# Shaping a minibinder against a RidA family protein

A phenylalanine in one of the target's loops was the most distinctive residue of this site, an aromatic ring in a largely polar neighborhood. The target was a RidA family protein from Bacteroidota, and the design was a minibinder of 75 residues. All structures and binding changes described here were computed from predicted interfaces, not measured.

Target sequence: MKRTIRASQDNSSGTPFTPGVEAGGFVFISGQICQVFNTVTLRKDNITMETTQVMENLGAVLKGADLGYEHLVKCTIYITNLQYYAEVNRVYQTYFTVGDPPARETLGVKDLPRGVNVMISAIAYKG

Starting binder: SSNYPDKLSPIAQKIYLKGYKEELEKVRKGGKSNYTAAELKEIIAFYENLVKKNPGDPDYQKVLNLLRQILELVQ

Folding the sequences together gives this model.
């Protein structure tokens, strides 16, 4: 039986997944896309705004676990075109102003959910 | 309690303000908006909430005004 521990007391109503799962002091964060909070709208104006929304959504899950970006230990970045790599990096790095950034990998993929161009999954450690 | 903040980070505020200024300029010149009218109305509602929750921050109102102008041009 799979054990699921929510990082926040709020439950995602009507979604088929858990935004964050805590186990053994780690928080496993579902892949985040550029969905605007409390809407079905995607912030896809350009890669800069898209990546910003992804990072903000990642931060919202972290805040739900009483954590910050400094608690991230691993990020996996999925992009649909490696031409976006430099701009995704530029936005991403602005969120890591305290300590070293997490371990990271970046993959070029054919497609992402809902036709987005950037998705980031992550693992945090409460320490 | 809520996983969703009542305000945006300073990073996001700066980027979104610039982005919507560019979107408005593009649409005024006859370019296609990145958003449908329905999507714009959702983002507008989101920013109406931010303005209500943060009356001391003028940037949310600036973005709200930009979004409303884009909506007028799209519909």

At the start, the binder's N-terminal loop rested on that phenylalanine, Phe37. Its first helix lay along the target helix bearing Met49, Thr52, Gln53 and Glu56, and its second helix met the target loop from Val36 to Thr41. Each step applied one or two replacements to the running best.

## The first helix and the target's helical face

Step 1, I11M and Y20W: predicted binding deteriorated versus the running best. In the binder's first helix, Ile11 had packed against the target's Thr94 and Tyr95, whereas methionine reached only Thr94. The binder's Tyr20 had hydrogen-bonded to target Arg43 and touched Met49, while tryptophan simply leaned on Arg43. The binder's Asn34 also let go of target Asp45. Either replacement could have been responsible, and neither was kept.

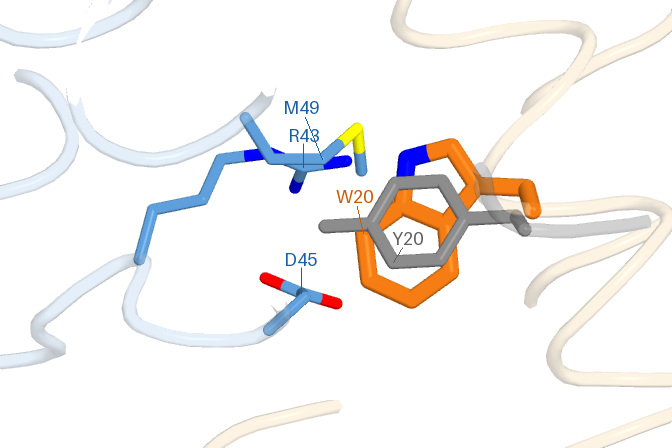
Y20W beside target Arg43, Asp45 and Met49, with the old side chain in gray, the new one in orange and the target's residues in blue. Each close-up shows one of several predicted models, with close polar atoms joined by dashes; the text counts only contacts that most of the models share.

In step 2, the Y16F variant was predicted to bind the target more tightly than the running best. The binder's Tyr16 had sat against target Arg43, Met49 and Thr52 and hydrogen-bonded to Gln53. Phenylalanine gave up the hydrogen bonding but kept the packing and extended it to Gln53. A hydroxyl must shed water to enter an interface, and here its bonds may not have repaid that cost. Phe16 was carried forward.

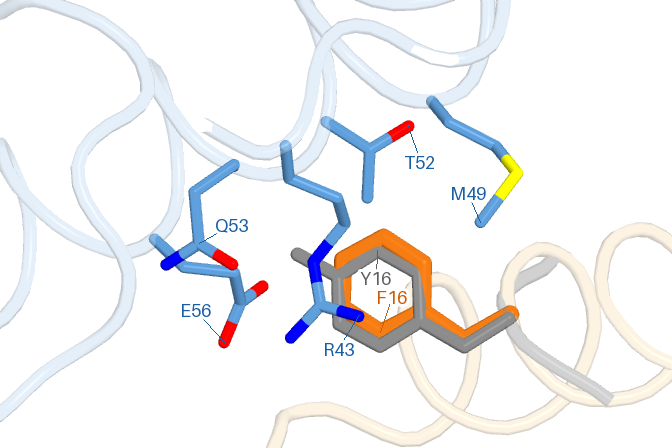
Y16F among target Arg43, Met49, Thr52 and Gln53.

Step 3 combined F16Y with E42L, and versus the running best this variant was predicted to be much the weaker binder. Tyrosine recovered its earlier contacts. In the binder's second helix, Glu42 had hydrogen-bonded to target Thr41 and the loop backbone, but leucine retained only the packing on Thr39. The setback was larger than simply undoing step 2 would suggest, so the loss of those polar contacts probably added to it.

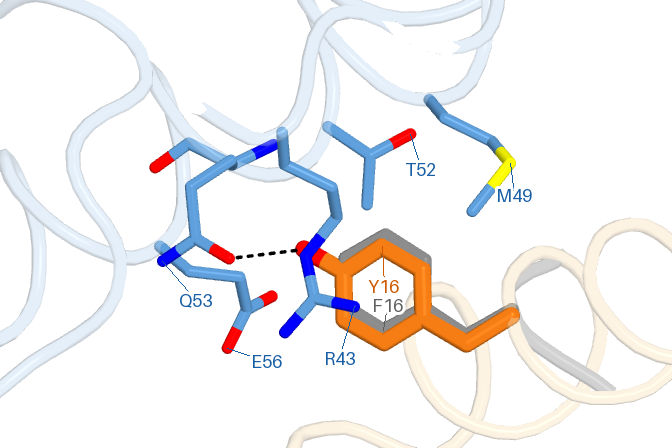
F16Y with target Arg43, Met49, Thr52 and Gln53.

## Around the target's Glu56 and Phe37

Step 4, S9T and F46V: computed binding improved over the running best. Just ahead of the binder's first helix, Thr9 preserved serine's hydrogen bonds to target Glu56 and, with its extra methyl group, also packed against that residue. In the second helix, Val46 only grazed target Val36 and Phe37, where phenylalanine had packed, while the binder's Leu8 settled onto Phe37. The gain could not be assigned to either replacement alone, and both were kept.

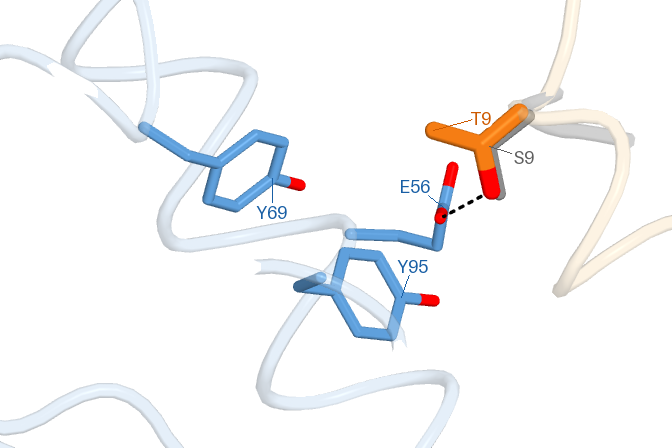
S9T near target Glu56, Tyr69 and Tyr95.

In step 5, the complex with the F16L and E42D variant was modelled as less tight than that with the running best. The binder's Leu16 still touched target Arg43 and Met49 but fell short of Thr52 and Gln53. Its Asp42 held the side chain of target Thr41 but lost the backbone hydrogen bond. Both replacements preserved chemical character while shortening the side chain, which suggested that reach mattered in at least one place.

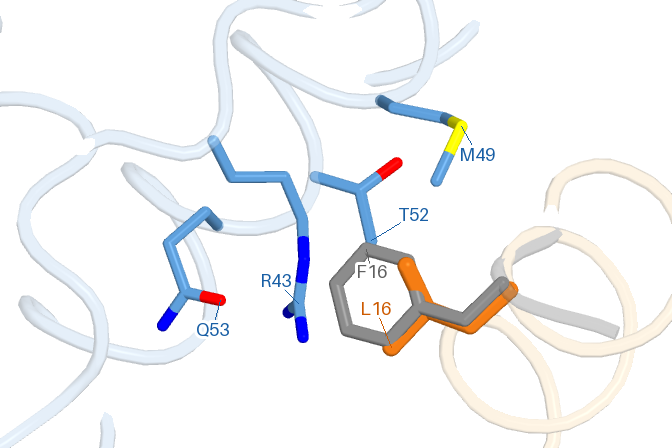
F16L facing target Arg43, Met49, Thr52 and Gln53.

Versus the running best, the S2F variant of step 6 was expected to be an equally good binder. Near the binder's N-terminus, Ser2 had made no lasting contact, and phenylalanine merely brushed target Ser8 and Gln9. The ring apparently buried too little surface to help, and it was not adopted.

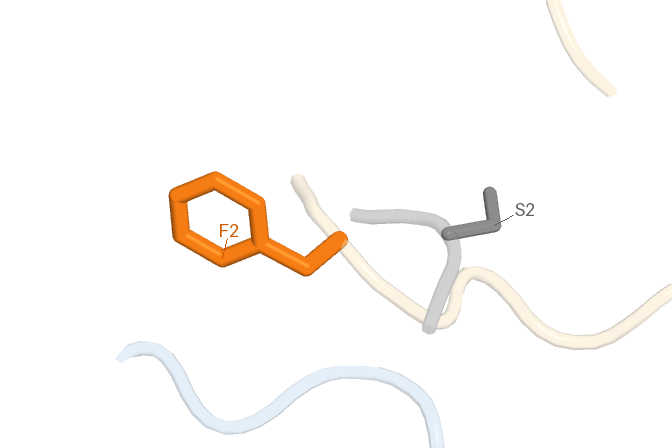
S2F, with no target residue close enough to be drawn.

Step 7, A12E and Y47W: predicted binding deteriorated sharply versus the running best. The binder's Ala12, in the first helix, had lain against target Glu56, and its Tyr47, in the second, had skimmed target Arg43. The variant could not be placed reliably on the target, so its contacts were unknown. Crowding and charge repulsion between the new glutamate and Glu56 offered a plausible explanation, though one inferred only from the earlier pose.

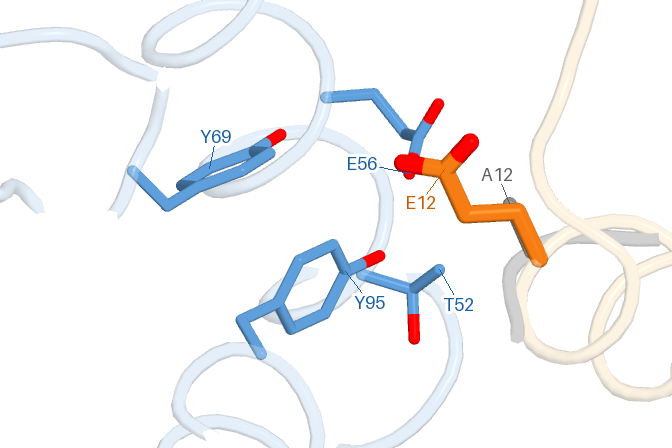
A12E laid onto the earlier design's pose, near target Thr52, Glu56, Tyr69 and Tyr95.

In step 8, the P5Y and I11A variant was computed to bind about as tightly as the running best. The binder's Pro5 had touched target Gln9 and Phe37. Tyrosine spread across Ala7, Ser8, Phe37 and Ala60, and the binder's neighboring Tyr4 gained a backbone hydrogen bond to target Ala7. Meanwhile, the binder's Ala11 surrendered most of isoleucine's contact with target Thr94 and Tyr95. A gain and a loss may have cancelled, and the running best stayed unchanged.

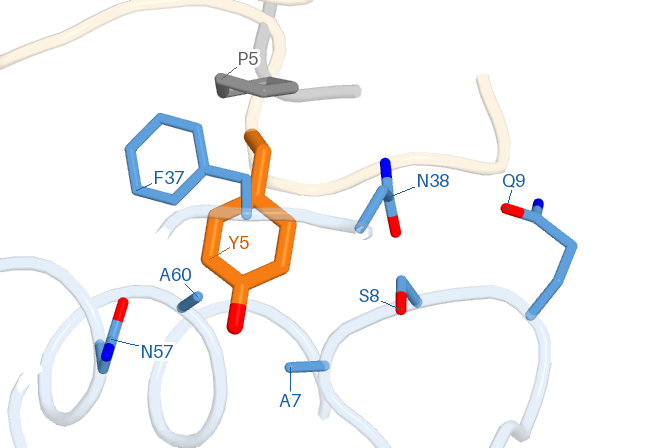
P5Y among target Ala7, Ser8, Gln9, Phe37 and Ala60.

Step 9 introduced A12S and E42S, and the variant was predicted to be a far weaker binder than the running best. The binder's Ser12 stayed against target Glu56 and added a hydrogen bond to it. Its Ser42 still bonded to the side chain of target Thr41 but, like leucine and aspartate before it, missed the backbone. That recurring loss pointed to a need for glutamate's length and acceptor atoms, although burying a hydroxyl at position 12 may also have been costly.

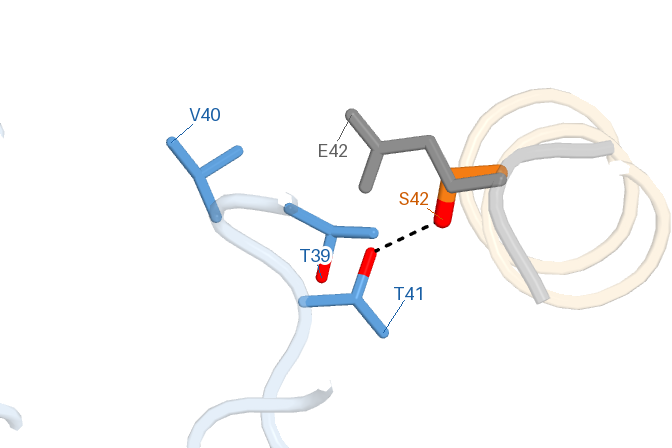
E42S beside target Thr39, Val40 and Thr41.

## The N-terminal loop and the target's first residues

Step 10, S2F and P5Y: modelled binding improved over the running best. Where serine had made no stable contact, the binder's Phe2 now lay along target Arg6 through Gln9 and paired its backbone with that of Gln9. Its Tyr5 kept proline's contact with target Phe37 and also covered Ala7, Ser8, Asn38 and Ala60. Between them, the binder's Asn3 met target Ser8, and its Tyr4 bonded backbone to backbone with target Ala7.

S2F alone had made little difference, so Tyr5 probably positioned the loop in a way that let Phe2 engage. Both replacements were carried forward.

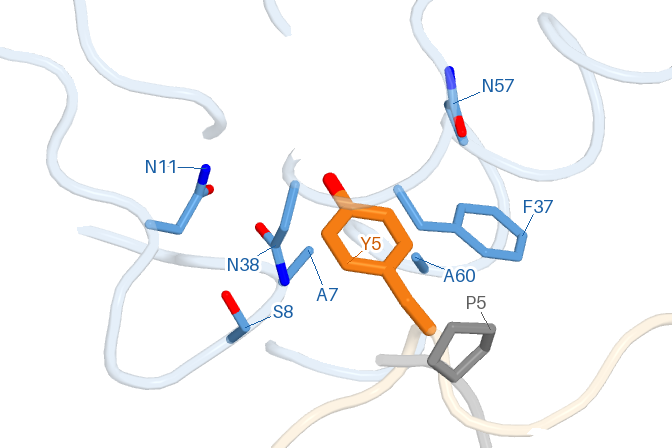
P5Y surrounded by target Ala7, Ser8, Phe37, Asn38 and Ala60.

In step 11, the S1K and E39I variant was predicted to bind much less tightly than the running best. The binder's Lys1 packed against target Gln9, which serine had only grazed. In the second helix, Ile39 largely lost glutamate's contact with target Thr41. Packing also lapsed between binder Tyr20 and target Arg43, and between binder Thr9 and target Tyr95. A branched hydrophobic residue may have suited the polar loop poorly, but these modest changes did not fully explain so large a drop.

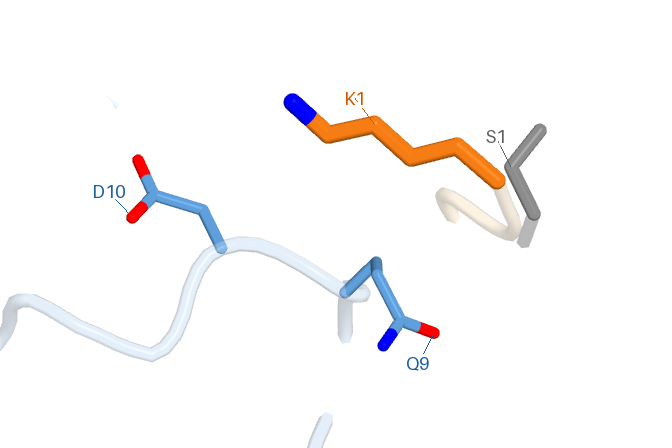
S1K next to target Gln9 and Asp10.

Versus the running best, the F2K and N3I variant of step 12 was expected to be the weaker binder. The binder's Ile3 kept asparagine's contact with target Ser8 and added Ala60. Its Lys2, however, retained only a glancing touch on Ser8, and the backbone bonds to target Gln9 and Ala7 both disappeared. A flexible, charged side chain may have been unable to seat the loop as the ring had, though N3I could have shifted it too.

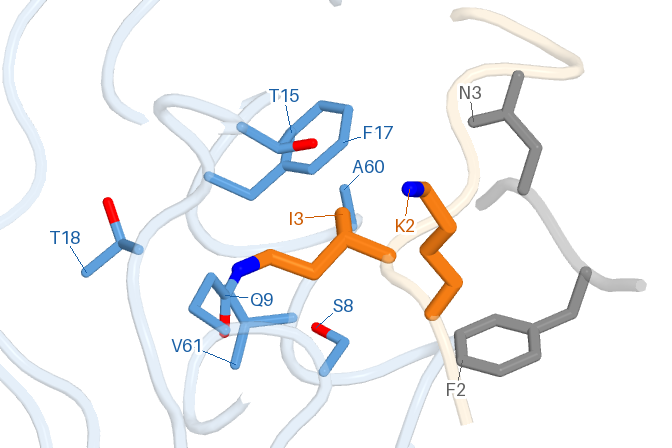
F2K and N3I, with the old binder laid onto the new pose, near target Ser8, Gln9, Phe17 and Ala60.

Step 13, Y5K and F16L: computed binding deteriorated greatly versus the running best. The binder's Lys5 lost tyrosine's broad footprint, including target Phe37, and the loop's backbone bonds to Ala7 and Gln9 broke again. As in step 5, the binder's Leu16 failed to reach target Thr52 and Gln53. Removing rings from two separate patches probably weakened both.

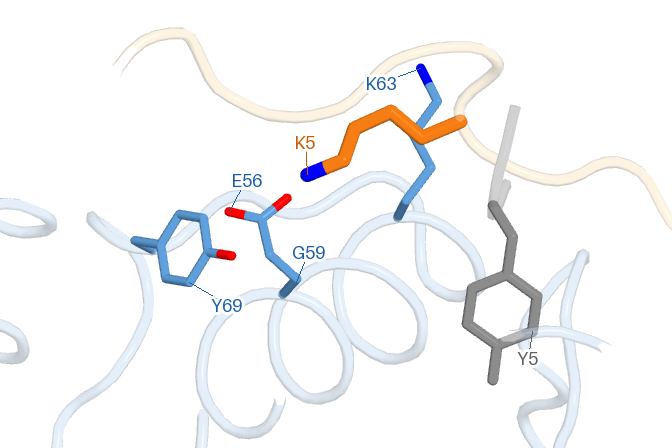
Y5K, with the old binder laid onto the new pose, near target Glu56, Gly59, Lys63 and Tyr69.

In step 14, the complex with the L8M and Y47L variant was predicted to be looser than that with the running best. The binder's Leu8 had bridged target Phe37 and Glu56, whereas methionine only skimmed Glu56. Its Leu47 lost tyrosine's faint contact with target Arg43, and its Tyr20 stopped packing on that arginine. Branched leucine may have filled the space at position 8 better, or Tyr47 may have supported its neighbors.

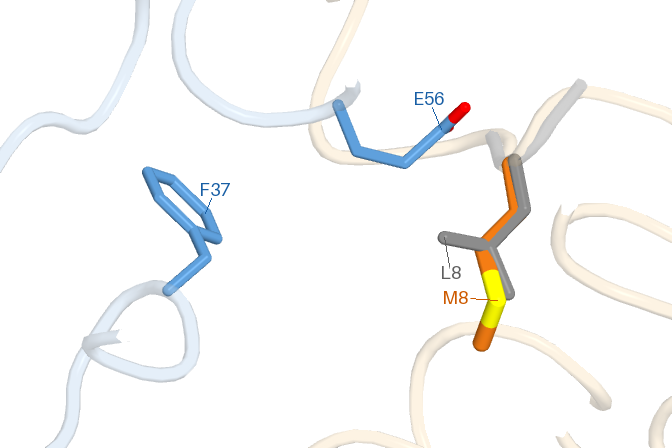
L8M beside target Phe37 and Glu56.

## The edge at the target's Asp45

Versus the running best, the E23H variant of step 15 was modelled as an equally good binder. In the binder's first helix, Glu23 had placed a negative charge near target Asp45. Histidine removed that pairing while scarcely touching the aspartate, and the binder's Asn34 gained a hydrogen bond to the Asp45 backbone. Water may already have screened the repulsion, leaving little to gain. Glu23 stayed.

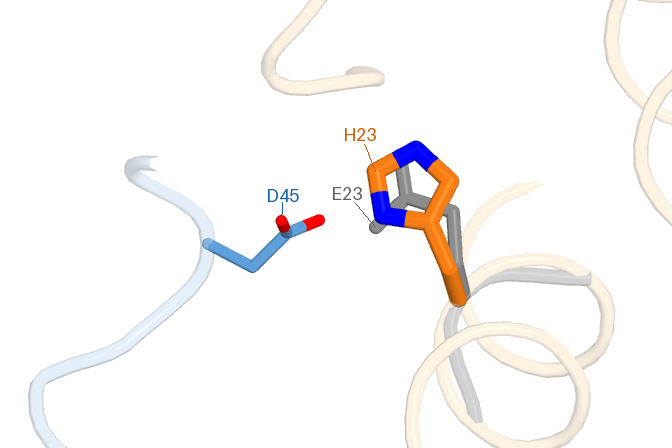
E23H opposite target Asp45.

Step 16, N34S: predicted binding held steady versus the running best. In the loop after the binder's first helix, serine rested on target Asp45 just as asparagine had. Either small polar residue seemed adequate, and Asn34 was retained.

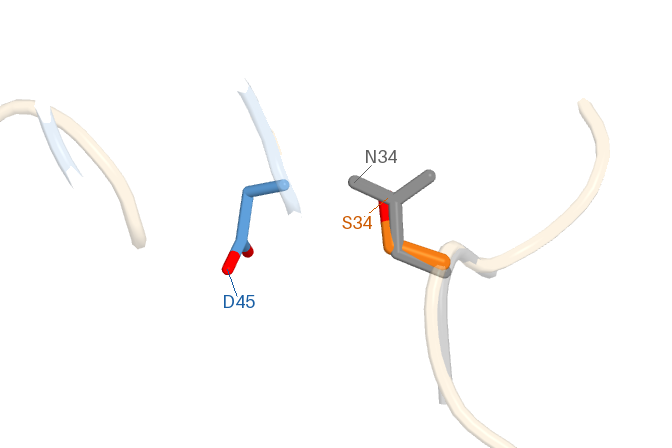
N34S beside target Asp45.

## Near the target's Arg43 and Thr94

In step 17, the L8Y variant was computed to bind as tightly as the running best. The binder's Tyr8 preserved leucine's packing on target Phe37 and Glu56 and added hydrogen bonds to Arg43 and Gln53. As at position 16, a hydroxyl directed toward Gln53 brought no advantage, perhaps because its bonds only replaced those made with water. Leu8 remained.

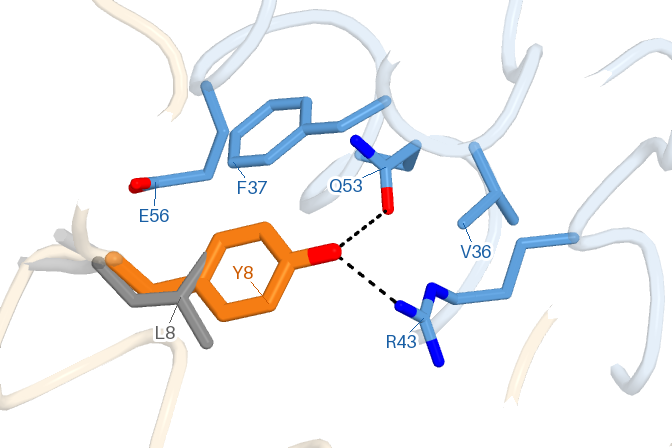
L8Y among target Phe37, Arg43, Gln53 and Glu56.

Step 18 paired I11M with Y47W, and the variant was expected to be about as good a binder as the running best. Before and after, binder position 11 only brushed target Thr94, and position 47 only brushed target Arg43. A new salt bridge between binder Asp6 and target Lys63 brought no evident benefit, and neither replacement was kept. Their tolerance here cast suspicion on their earlier partners, Y20W in step 1 and A12E in step 7, although the surrounding design had since changed.

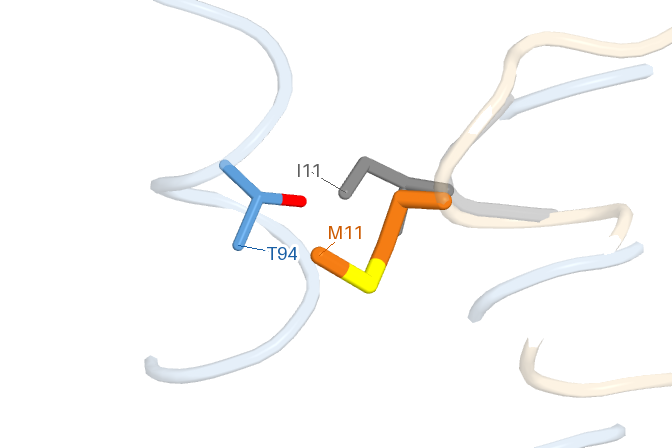
I11M next to target Thr94.

## The whole interface

The best design overall came from step 10. It carried S2F, P5Y, S9T, Y16F and F46V, and it was predicted to bind far better than the starting design, through a confidently modelled interface.

Final binder: SFNYYDKLTPIAQKIFLKGYKEELEKVRKGGKSNYTAAELKEIIAVYENLVKKNPGDPDYQKVLNLLRQILELVQ

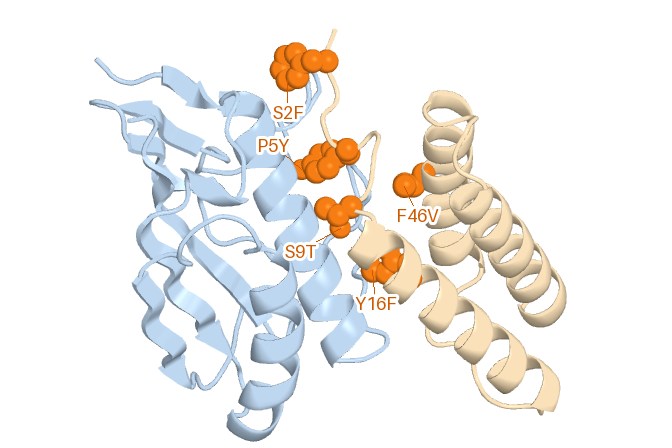
The final complex, with the target in pale blue, the binder in pale orange and the side chains that differ from the start as orange spheres.

The predictions favored a binder with aromatic rings at positions 2 and 5 together, laying its N-terminal backbone along target Ala7 to Gln9 and covering Phe37. Position 8 accepted leucine or tyrosine between target Phe37 and Glu56, and threonine at 9 was favored in company with valine at 46. On the first helix, the preferred residues were phenylalanine at 16, spanning target Arg43, Met49, Thr52 and Gln53, and probably a small alanine at 12 and a hydrogen-bonding tyrosine at 20. On the second helix, the evidence pointed to glutamate at 42, long enough to reach the backbone of target Thr41.

The choices to avoid, inferred mostly from paired replacements, were lysine at binder position 2 or 5, an acid at 12, leucine at 16, isoleucine at 39, and a shorter or nonpolar residue at 42. Extra hydrogen bonds to target Gln53 and adjustments around Asp45 earned nothing in predicted binding. Above all, the predictions favored broad, well-fitted packing joined to hydrogen bonds with the backbone of the target's loops.